# A Helical Minibinder on the Surface of a Thioesterase

Let's begin with a proline. It sits in a strand of our target, a thioesterase from Betaproteobacteria, where it offers a small nonpolar ring and a backbone carbonyl, but no backbone hydrogen to donate. The site extends from that strand onto neighbouring helices and loops, and our binder is a miniprotein of 75 residues.

Here is the target: MPWDYPQAYTMPLQPQAQDIDGLQHTNNAVYVRWCEAIGWSHSEALGLALADYHRLDRAMAIRSATYDYLLATRLGEPLTLATWLTASDGKMTMERRFQLIRNSDQATVLRGRWELVCVDISAGRPRRLPPEFSAIYLQAVVG

And here is the starting design: SLLLIMRIIKAYEGILSTIKKIQEKIDEYKAVEKSNDKKREEKLKSIKIEIERLINTLKYRIKVYTELIIKYLKS

Predicted structure:
């Protein structure tokens, strides 16, 4: 797979009938839902799940997101989605990136990027990464 | 360090949880395979995709666990 970064966390996907719009292509909003799903799955695999966020009263909130829709996809096409943590200031912020590849020809069909900021859940205010977030997320940053 | 040991234990528990989910999906696959459900083939395909996702998660969790063990042994 021609991944942009090493050590990809991956999830196989296929567009289903409910994902298809009137142009016979995957609705753009579906890609966003897939990126959110793999982001949580990756965090859980690293050792931080939603329950840990609530226990610590801390979350990594999306401050901004961009998606480059490069090629359309169709019902039943086998795809592979990858994600990485690609940067952090070590204090409050992280960058997460996504790449979606069509399995038939290995073409990149989408790239995504999130700017994440640590916040407390109770008030939604910016906070420093708690030690558990730092220990788990920062060592997983690639590049 | 104590934090590193806790991460190792949590990673191990995550591996066991993923294996259990795979076993549950295999049991579900077998039950649907023996059924007369009108959507039998559609369901089997869906369950197979779910098992593939769980296997990918398991591989990654094993990688994370292995890296933590190596880090502990070097500390």
């Amino acid at each position: 797979m021609p991944w942009d970064y090493p050590q990809a966390y991956t999830m196989p996907l296929q567009p289903q009938a409910q994902d298809i719009d009137g142009l016979q292509h995957t609705n753009n909003a579906v890609y966003v839902r897939w990126c959110e799903a793999i982001g949580w799955s990756h965090s859980e695999a690293l050792g931080l799940a939603l329950a840990d966020y609530h226990r610590l009263d801390r979350a990594m909130a999306i401050r901004s997101a961009t998606y480059d829709y490069l090629l359309a996809t169709r019902l039943g096409e086998p795809l592979t989605l990858a994600t990485w943590l690609t940067a952090s200031d070590g204090k409050m912020t992280m960058e997460r990136r996504f790449q979606l590849i069509r399995n038939s020809d290995q073409a990149t069909v989408l790239r995504g990027r999130w700017e994440l900021v640590c916040v407390d859940i109770s008030a939604g205010r910016p906070r420093r990464l708690p030690p558990e977030f730092s220990a788990i997320y920062l060592q997983a940053v690639v590049g | 360090s104590l934090l590193l040991i806790m991460r190792i234990i949590k990673a191990y528990e995550g591996i066991l949880s993923t294996i259990k989910k795979i076993q549950e999906k295999i049991d579900e696959y077998k039950a649907v395979e023996k059924s007369n459900d009108k959507k039998r083939e559609e369901k089997l395909k869906s369950i197979k995709i779910e098992i593939e996702r769980l296997i990918n998660t398991l591989k990654y969790r094993i990688k994370v666990y292995t890296e933590l063990i190596i880090k502990y042994l070097k500390s």

Every structure here comes from a model, and every effect on binding is computed from those structures, not measured. Each mutant adds one edit to the best design so far, which I'll call the reference. Our first reference is the starting design, which the model cannot place reliably on the target.

## Along helix 2

We start in the binder's second helix with T57K, under which predicted binding is greatly improved. With threonine there is no settled pose to inspect. With lysine there is one, and the new side chain lies against target E44 and A45 and forms a salt bridge with E44. Lysine's long stem and positive tip plausibly let it reach an acid that threonine cannot pair with. This mutant becomes the reference.

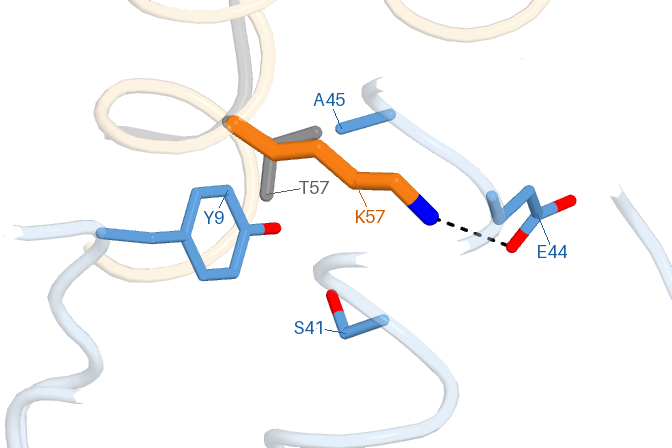
T57K beside target Y9, S41, E44 and A45, with the old side chain gray, the new one orange and target residues blue. In every panel, a dashed line is a polar contact in that particular model; the text counts only contacts that most of the models share.

Next, E52M is built from that reference, and it is predicted to be neither stronger nor weaker. The binder's glutamate rests against our proline, target P12, while methionine only grazes it. A greasier side chain seems to gain little from so slight a touch. We keep the glutamate.

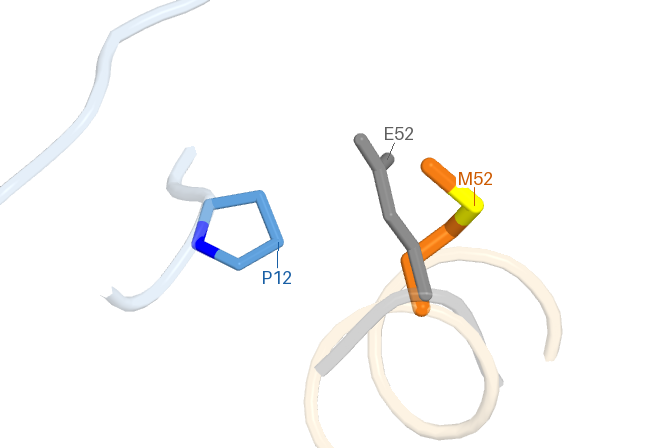
E52M beside target P12.

## Facing the target's helices

Over in helix 1, the modelled grip of the R7E mutant loosens sharply. Binder R7 leans on target A135 and hydrogen-bonds to its backbone. With glutamate, the model finds no dependable pose. Glutamate is shorter, opposite in charge and unable to donate a hydrogen bond to a carbonyl, and any of these could matter. R7 stays.

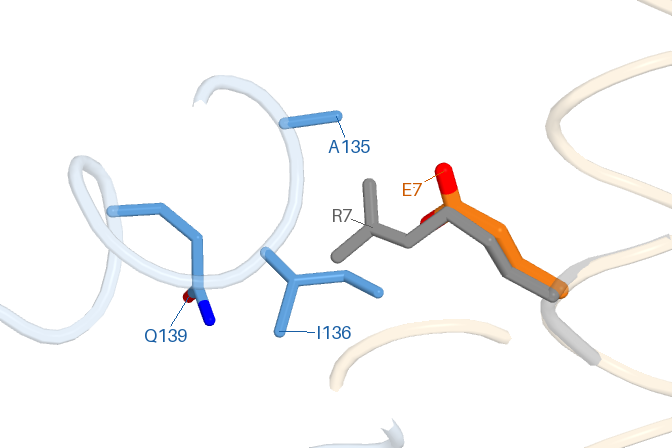
R7E laid onto the earlier design's pose, with target A135, I136 and Q139.

Back in helix 2, R61Y greatly decreases binding, according to the structural model. Binder R61 hydrogen-bonds to the backbone of target E44 and rests on target A45, whereas the tyrosine mutant cannot be placed with confidence. A rigid ring may be unable to follow arginine's path to that backbone. We set this edit aside.

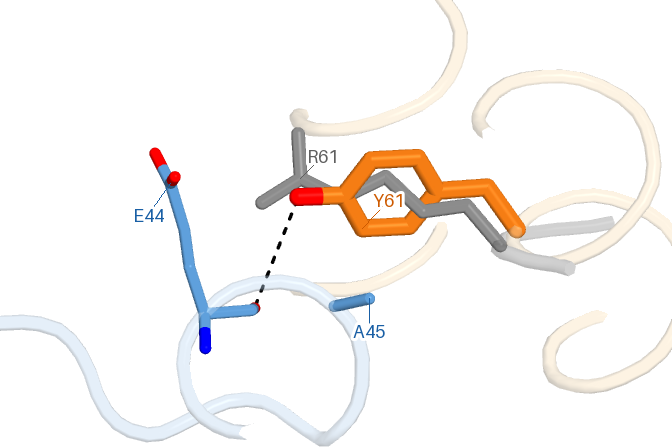
R61Y beside target E44 and A45.

Under R61K, at the same position, predicted binding is preserved. Lysine keeps the contact with target A45 and trades the backbone hydrogen bond for a salt bridge with E44. Meanwhile, binder K57 leaves target A45 and gains a hydrogen bond to target S41. Position 61 appears to suit a flexible, positive side chain, and the reference keeps its arginine.

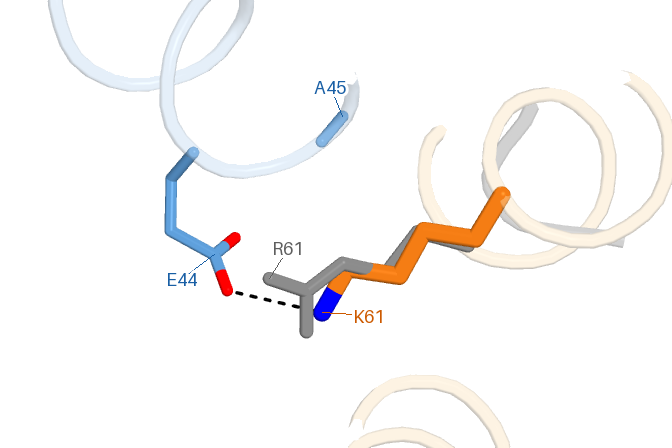
R61K beside target E44 and A45.

## Between the target's strand and helix

The R53S mutant, also in helix 2, is computed to bind about as well as the reference. Binder R53 lies across target M11 and P12 and hydrogen-bonds to the proline's backbone. Serine retains only the contact against P12. Perhaps arginine's extra interactions just repay the cost of holding a long side chain still. The reference is unchanged.

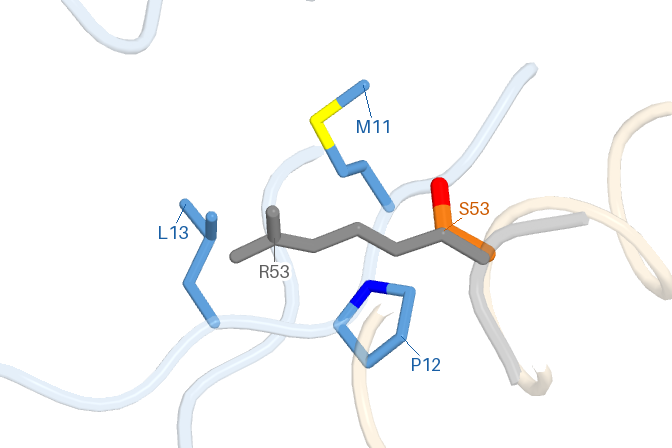
R53S beside target M11, P12 and L13.

One helical turn along, the predicted grip of the K57Q mutant loosens. Glutamine hydrogen-bonds to target S41, but gives up lysine's salt bridge with E44 and its close fit against E44 and A45. Binder R7 picks up a contact with target I136, which evidently does not compensate. Since neutral threonine and glutamine both trail lysine, I infer that the charge matters. K57 stays.

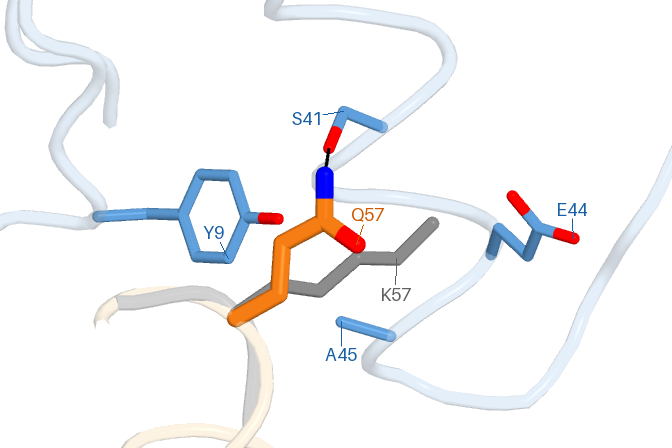
K57Q beside target Y9, S41, E44 and A45.

According to the model, R53K greatly decreases binding. In place of arginine's hold on target M11 and P12, we get no trustworthy pose at all. You might blame the lost backbone hydrogen bond, but remember that serine loses it too, without penalty. The contacts don't explain this result, and we drop the edit.

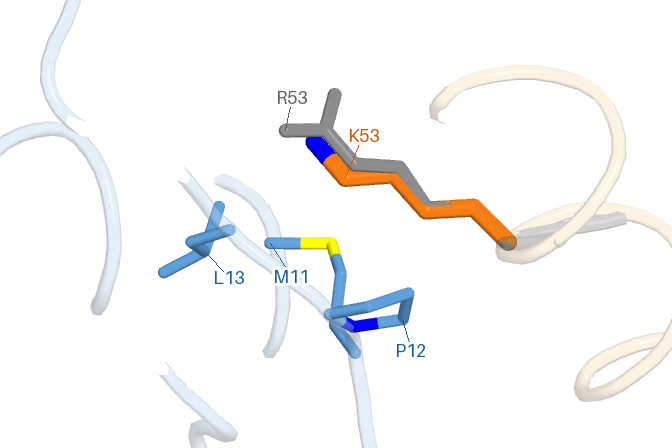
R53K laid onto the earlier design's pose, with target M11, P12 and L13.

## Helix 1 and the end of a target helix

Under A11Q, predicted binding is improved. The binder's alanine has no lasting contact with the target. Glutamine reaches across and hydrogen-bonds to the backbone of target A45 and L46, and binder R7 also settles against target I136. Carbonyls at the end of a helix often lack partners, so glutamine's amide may be acting as a cap. This mutant is our new reference.

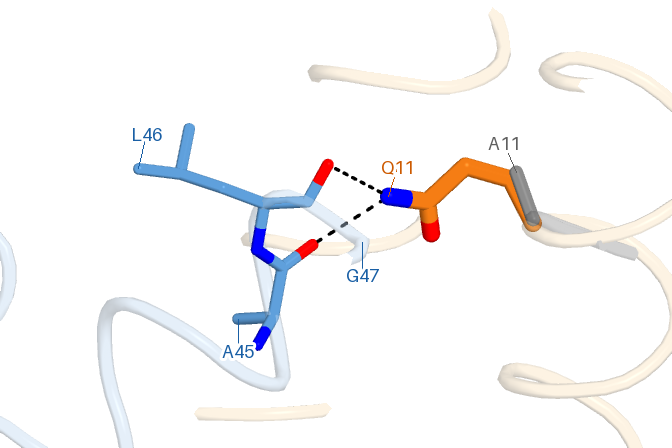
A11Q beside target A45, L46 and G47.

## Beside the proline

E52M is now built from the updated reference, and it is expected to be neither the stronger nor the weaker binder. In this background, glutamate and methionine both merely brush target P12, so there is little contact to win or lose. The edit is not carried forward.

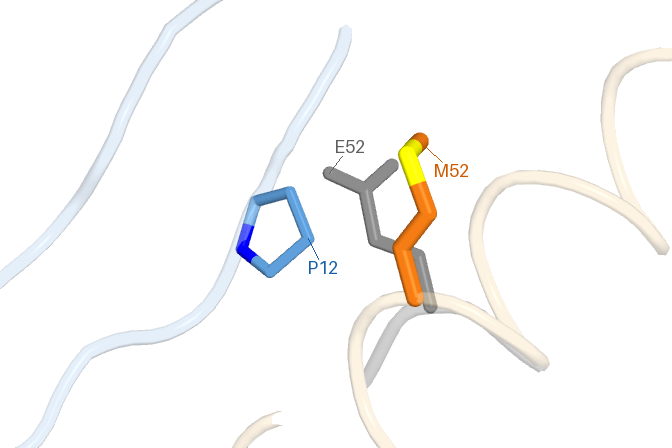
E52M beside target P12.

A turn further along helix 2, the modelled grip of the N56K mutant loosens. Binder N56 hydrogen-bonds to target T10, while lysine loses that bond and lies against P12 instead. That may be a poor trade for lysine, though one mutant cannot tell us that the bond itself is required. We keep N56.

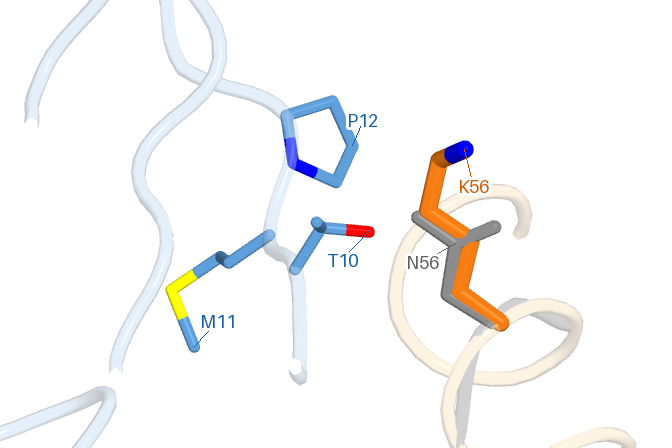
N56K beside target T10, M11 and P12.

## Further along helix 1

According to the structural model, Q23D leaves binding essentially unaffected. Neither glutamine nor aspartate makes steady contact with the target from this binder position, which probably explains why the added negative charge goes unnoticed. The reference stands.

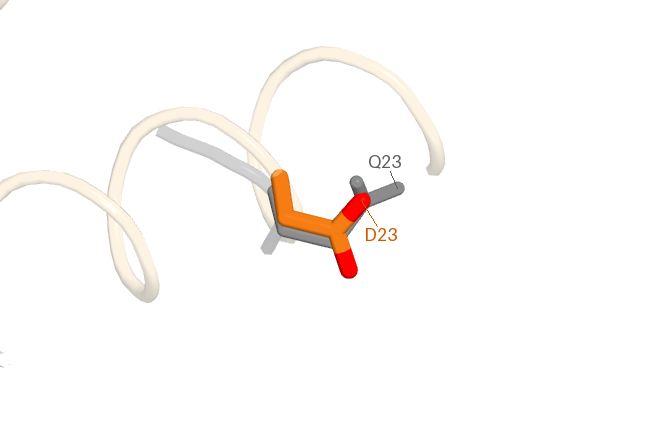
Q23D, with no target residue near enough to draw.

## Helix 2 across the site

Under R53F, predicted binding is preserved. Phenylalanine spreads over target Y9, T10, M11 and P12, and binder I49 gains a contact with P12. But the ring cannot make arginine's hydrogen bond to the proline's backbone, and these changes may cancel. Notice that covering more of the target need not make a better design. We leave this edit behind.

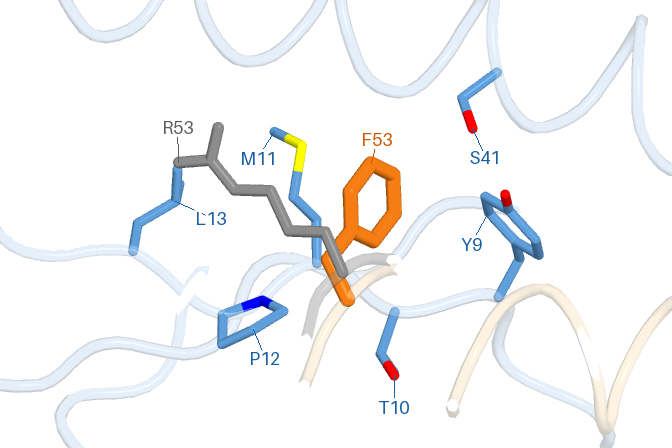
R53F beside target Y9, T10, M11, P12, L13 and S41.

The R53Q mutant comes from the same reference, and it is predicted to be the stronger binder. Glutamine does just what arginine does, resting on target M11 and P12 and hydrogen-bonding to the P12 backbone. The contacts alone therefore don't explain the gain. Possibly a shorter, neutral side chain makes the same interactions at less cost. We carry R53Q forward in the reference.

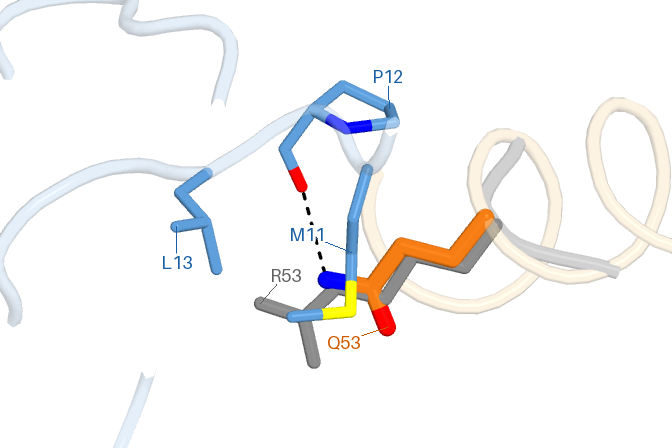
R53Q beside target M11, P12 and L13.

With Y60I, the computed grip loosens dramatically. Binder Y60 nestles among target Y9, H42, A45 and L46, and hydrogen-bonds to H42. Isoleucine reaches only Y9 and A45.

The change also spreads through the binder. R7 loses its hold on target A135 and I136, K57 shifts its packing from target Y9 to E44, and V64 meets target L46. The tyrosine seems to help seat both helices, although this edit cannot separate the role of its ring from that of its hydroxyl. Y60 stays.

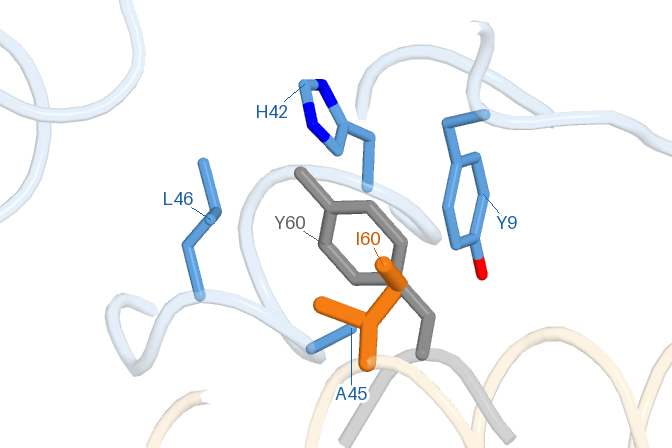
Y60I beside target Y9, H42, A45 and L46.

## The strand and its adjoining loop

E52M comes up again, now beside binder Q53, and the model has it leaving binding about the same. Both glutamate and methionine only skim target P12, which suggests that this position lies at the rim of the interface. The glutamate remains.

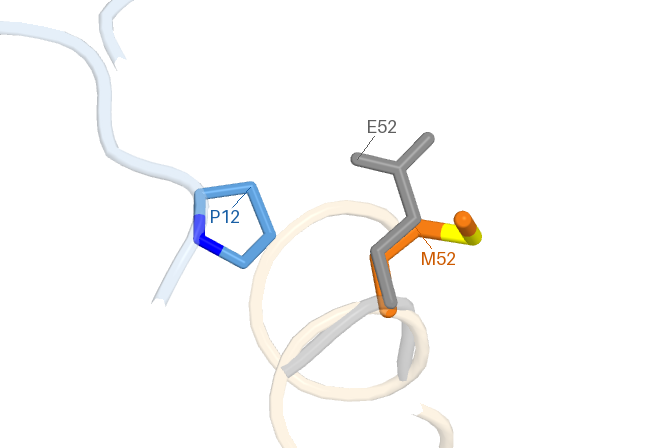
E52M beside target P12.

Under I49Y, earlier in helix 2, predicted binding is preserved. Isoleucine touches target Q14, while tyrosine extends along P12, L13 and Q14, and binder K45 comes to rest against Q14 too. As with phenylalanine at binder position 53, an aromatic ring covers more of the strand without apparent benefit. We keep I49.

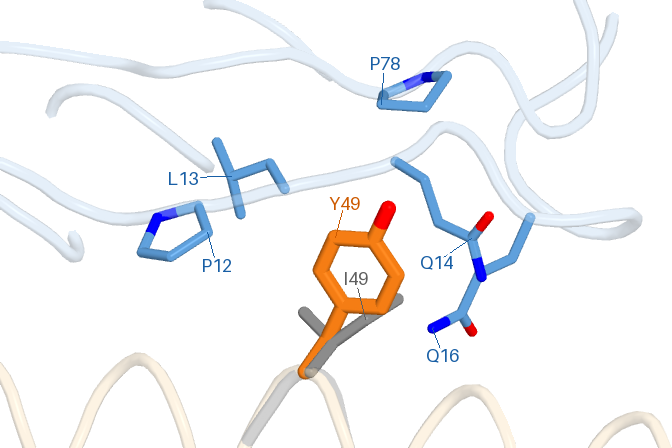
I49Y beside target P12, L13, Q14, Q16 and P78.

The N56Q mutant is modelled as neither stronger nor weaker than the reference. Asparagine's hydrogen bond to target T10 disappears, and the longer glutamine makes only glancing contact with T10 and P12. So that bond looks dispensable, at least in this background, and its loss alone is unlikely to explain N56K. The reference is unchanged.

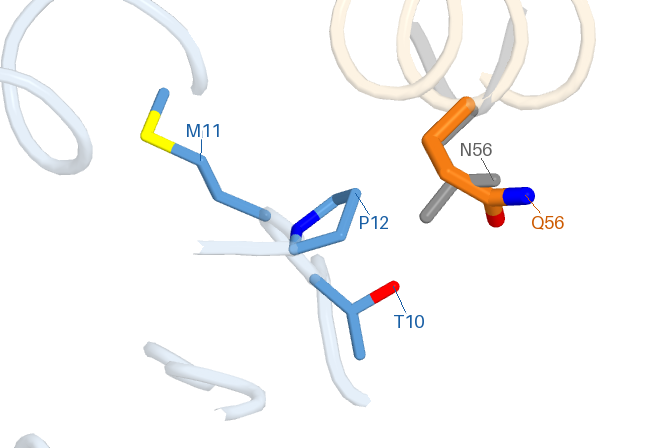
N56Q beside target T10, M11 and P12.

The predicted grip of the N56R mutant neither tightens nor loosens. Arginine keeps the hydrogen bond to target T10 and adds a contact with P12. Perhaps a positive charge is tolerated here when it comes with that bond, which lysine lacks. But lysine is tested beside binder R53 and arginine beside Q53, so the comparison is uncertain. N56 stays.

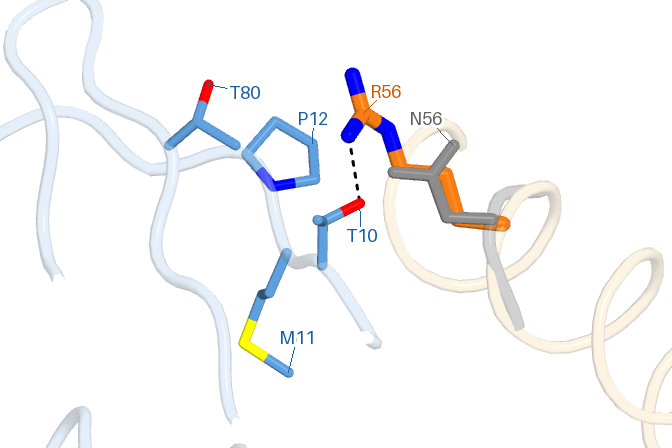
N56R beside target T10, M11, P12 and T80.

## The whole interface

The best design overall carries T57K, A11Q and R53Q. It is predicted to bind far better than the starting design, and the model is confident of its interface.

Here is its sequence: SLLLIMRIIKQYEGILSTIKKIQEKIDEYKAVEKSNDKKREEKLKSIKIEIEQLINKLKYRIKVYTELIIKYLKS

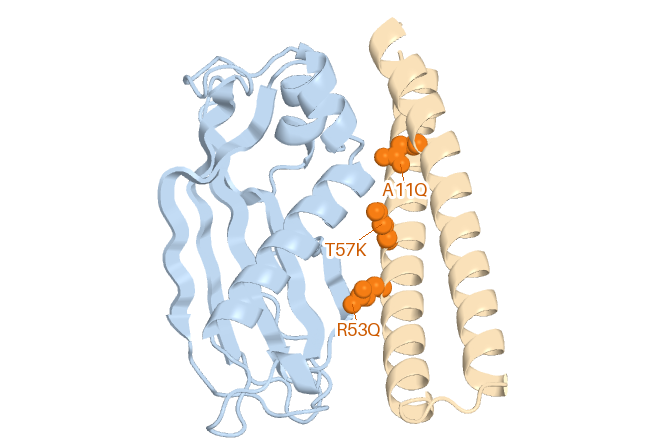
The final complex, with the target pale blue, the binder pale orange and side chains that differ from the start as orange spheres.

So what does this target want from a binder? On helix 2, the predictions favor a tyrosine at 60, fitted among target Y9, H42, A45 and L46, and a lysine at 57 to pair with target E44. They favor a flexible positive residue at 61, either arginine or lysine. At 53, glutamine does best of those tried, lying on target M11 and P12 and bonding to the backbone.

On helix 1, they favor hydrogen-bond donors that reach the target's backbone: arginine at 7 for target A135, and glutamine at 11 for target A45 and L46. In the final model, binder K10 also bonds to the backbone of target G47 and pairs with D52, though it sits near the like charge of target R55, and binder K45 hydrogen-bonds to target Q14. No edit tests either of those lysines.

The predictions argue against glutamate at binder position 7, threonine or glutamine at 57, isoleucine at 60, tyrosine at 61, and lysine at 53 or 56. They are indifferent to the methionine and aromatic rings tried along the target's strand. What they favor is a well-seated tyrosine, positive charge beside target E44, and polar side chains of the right length to meet the target's backbone.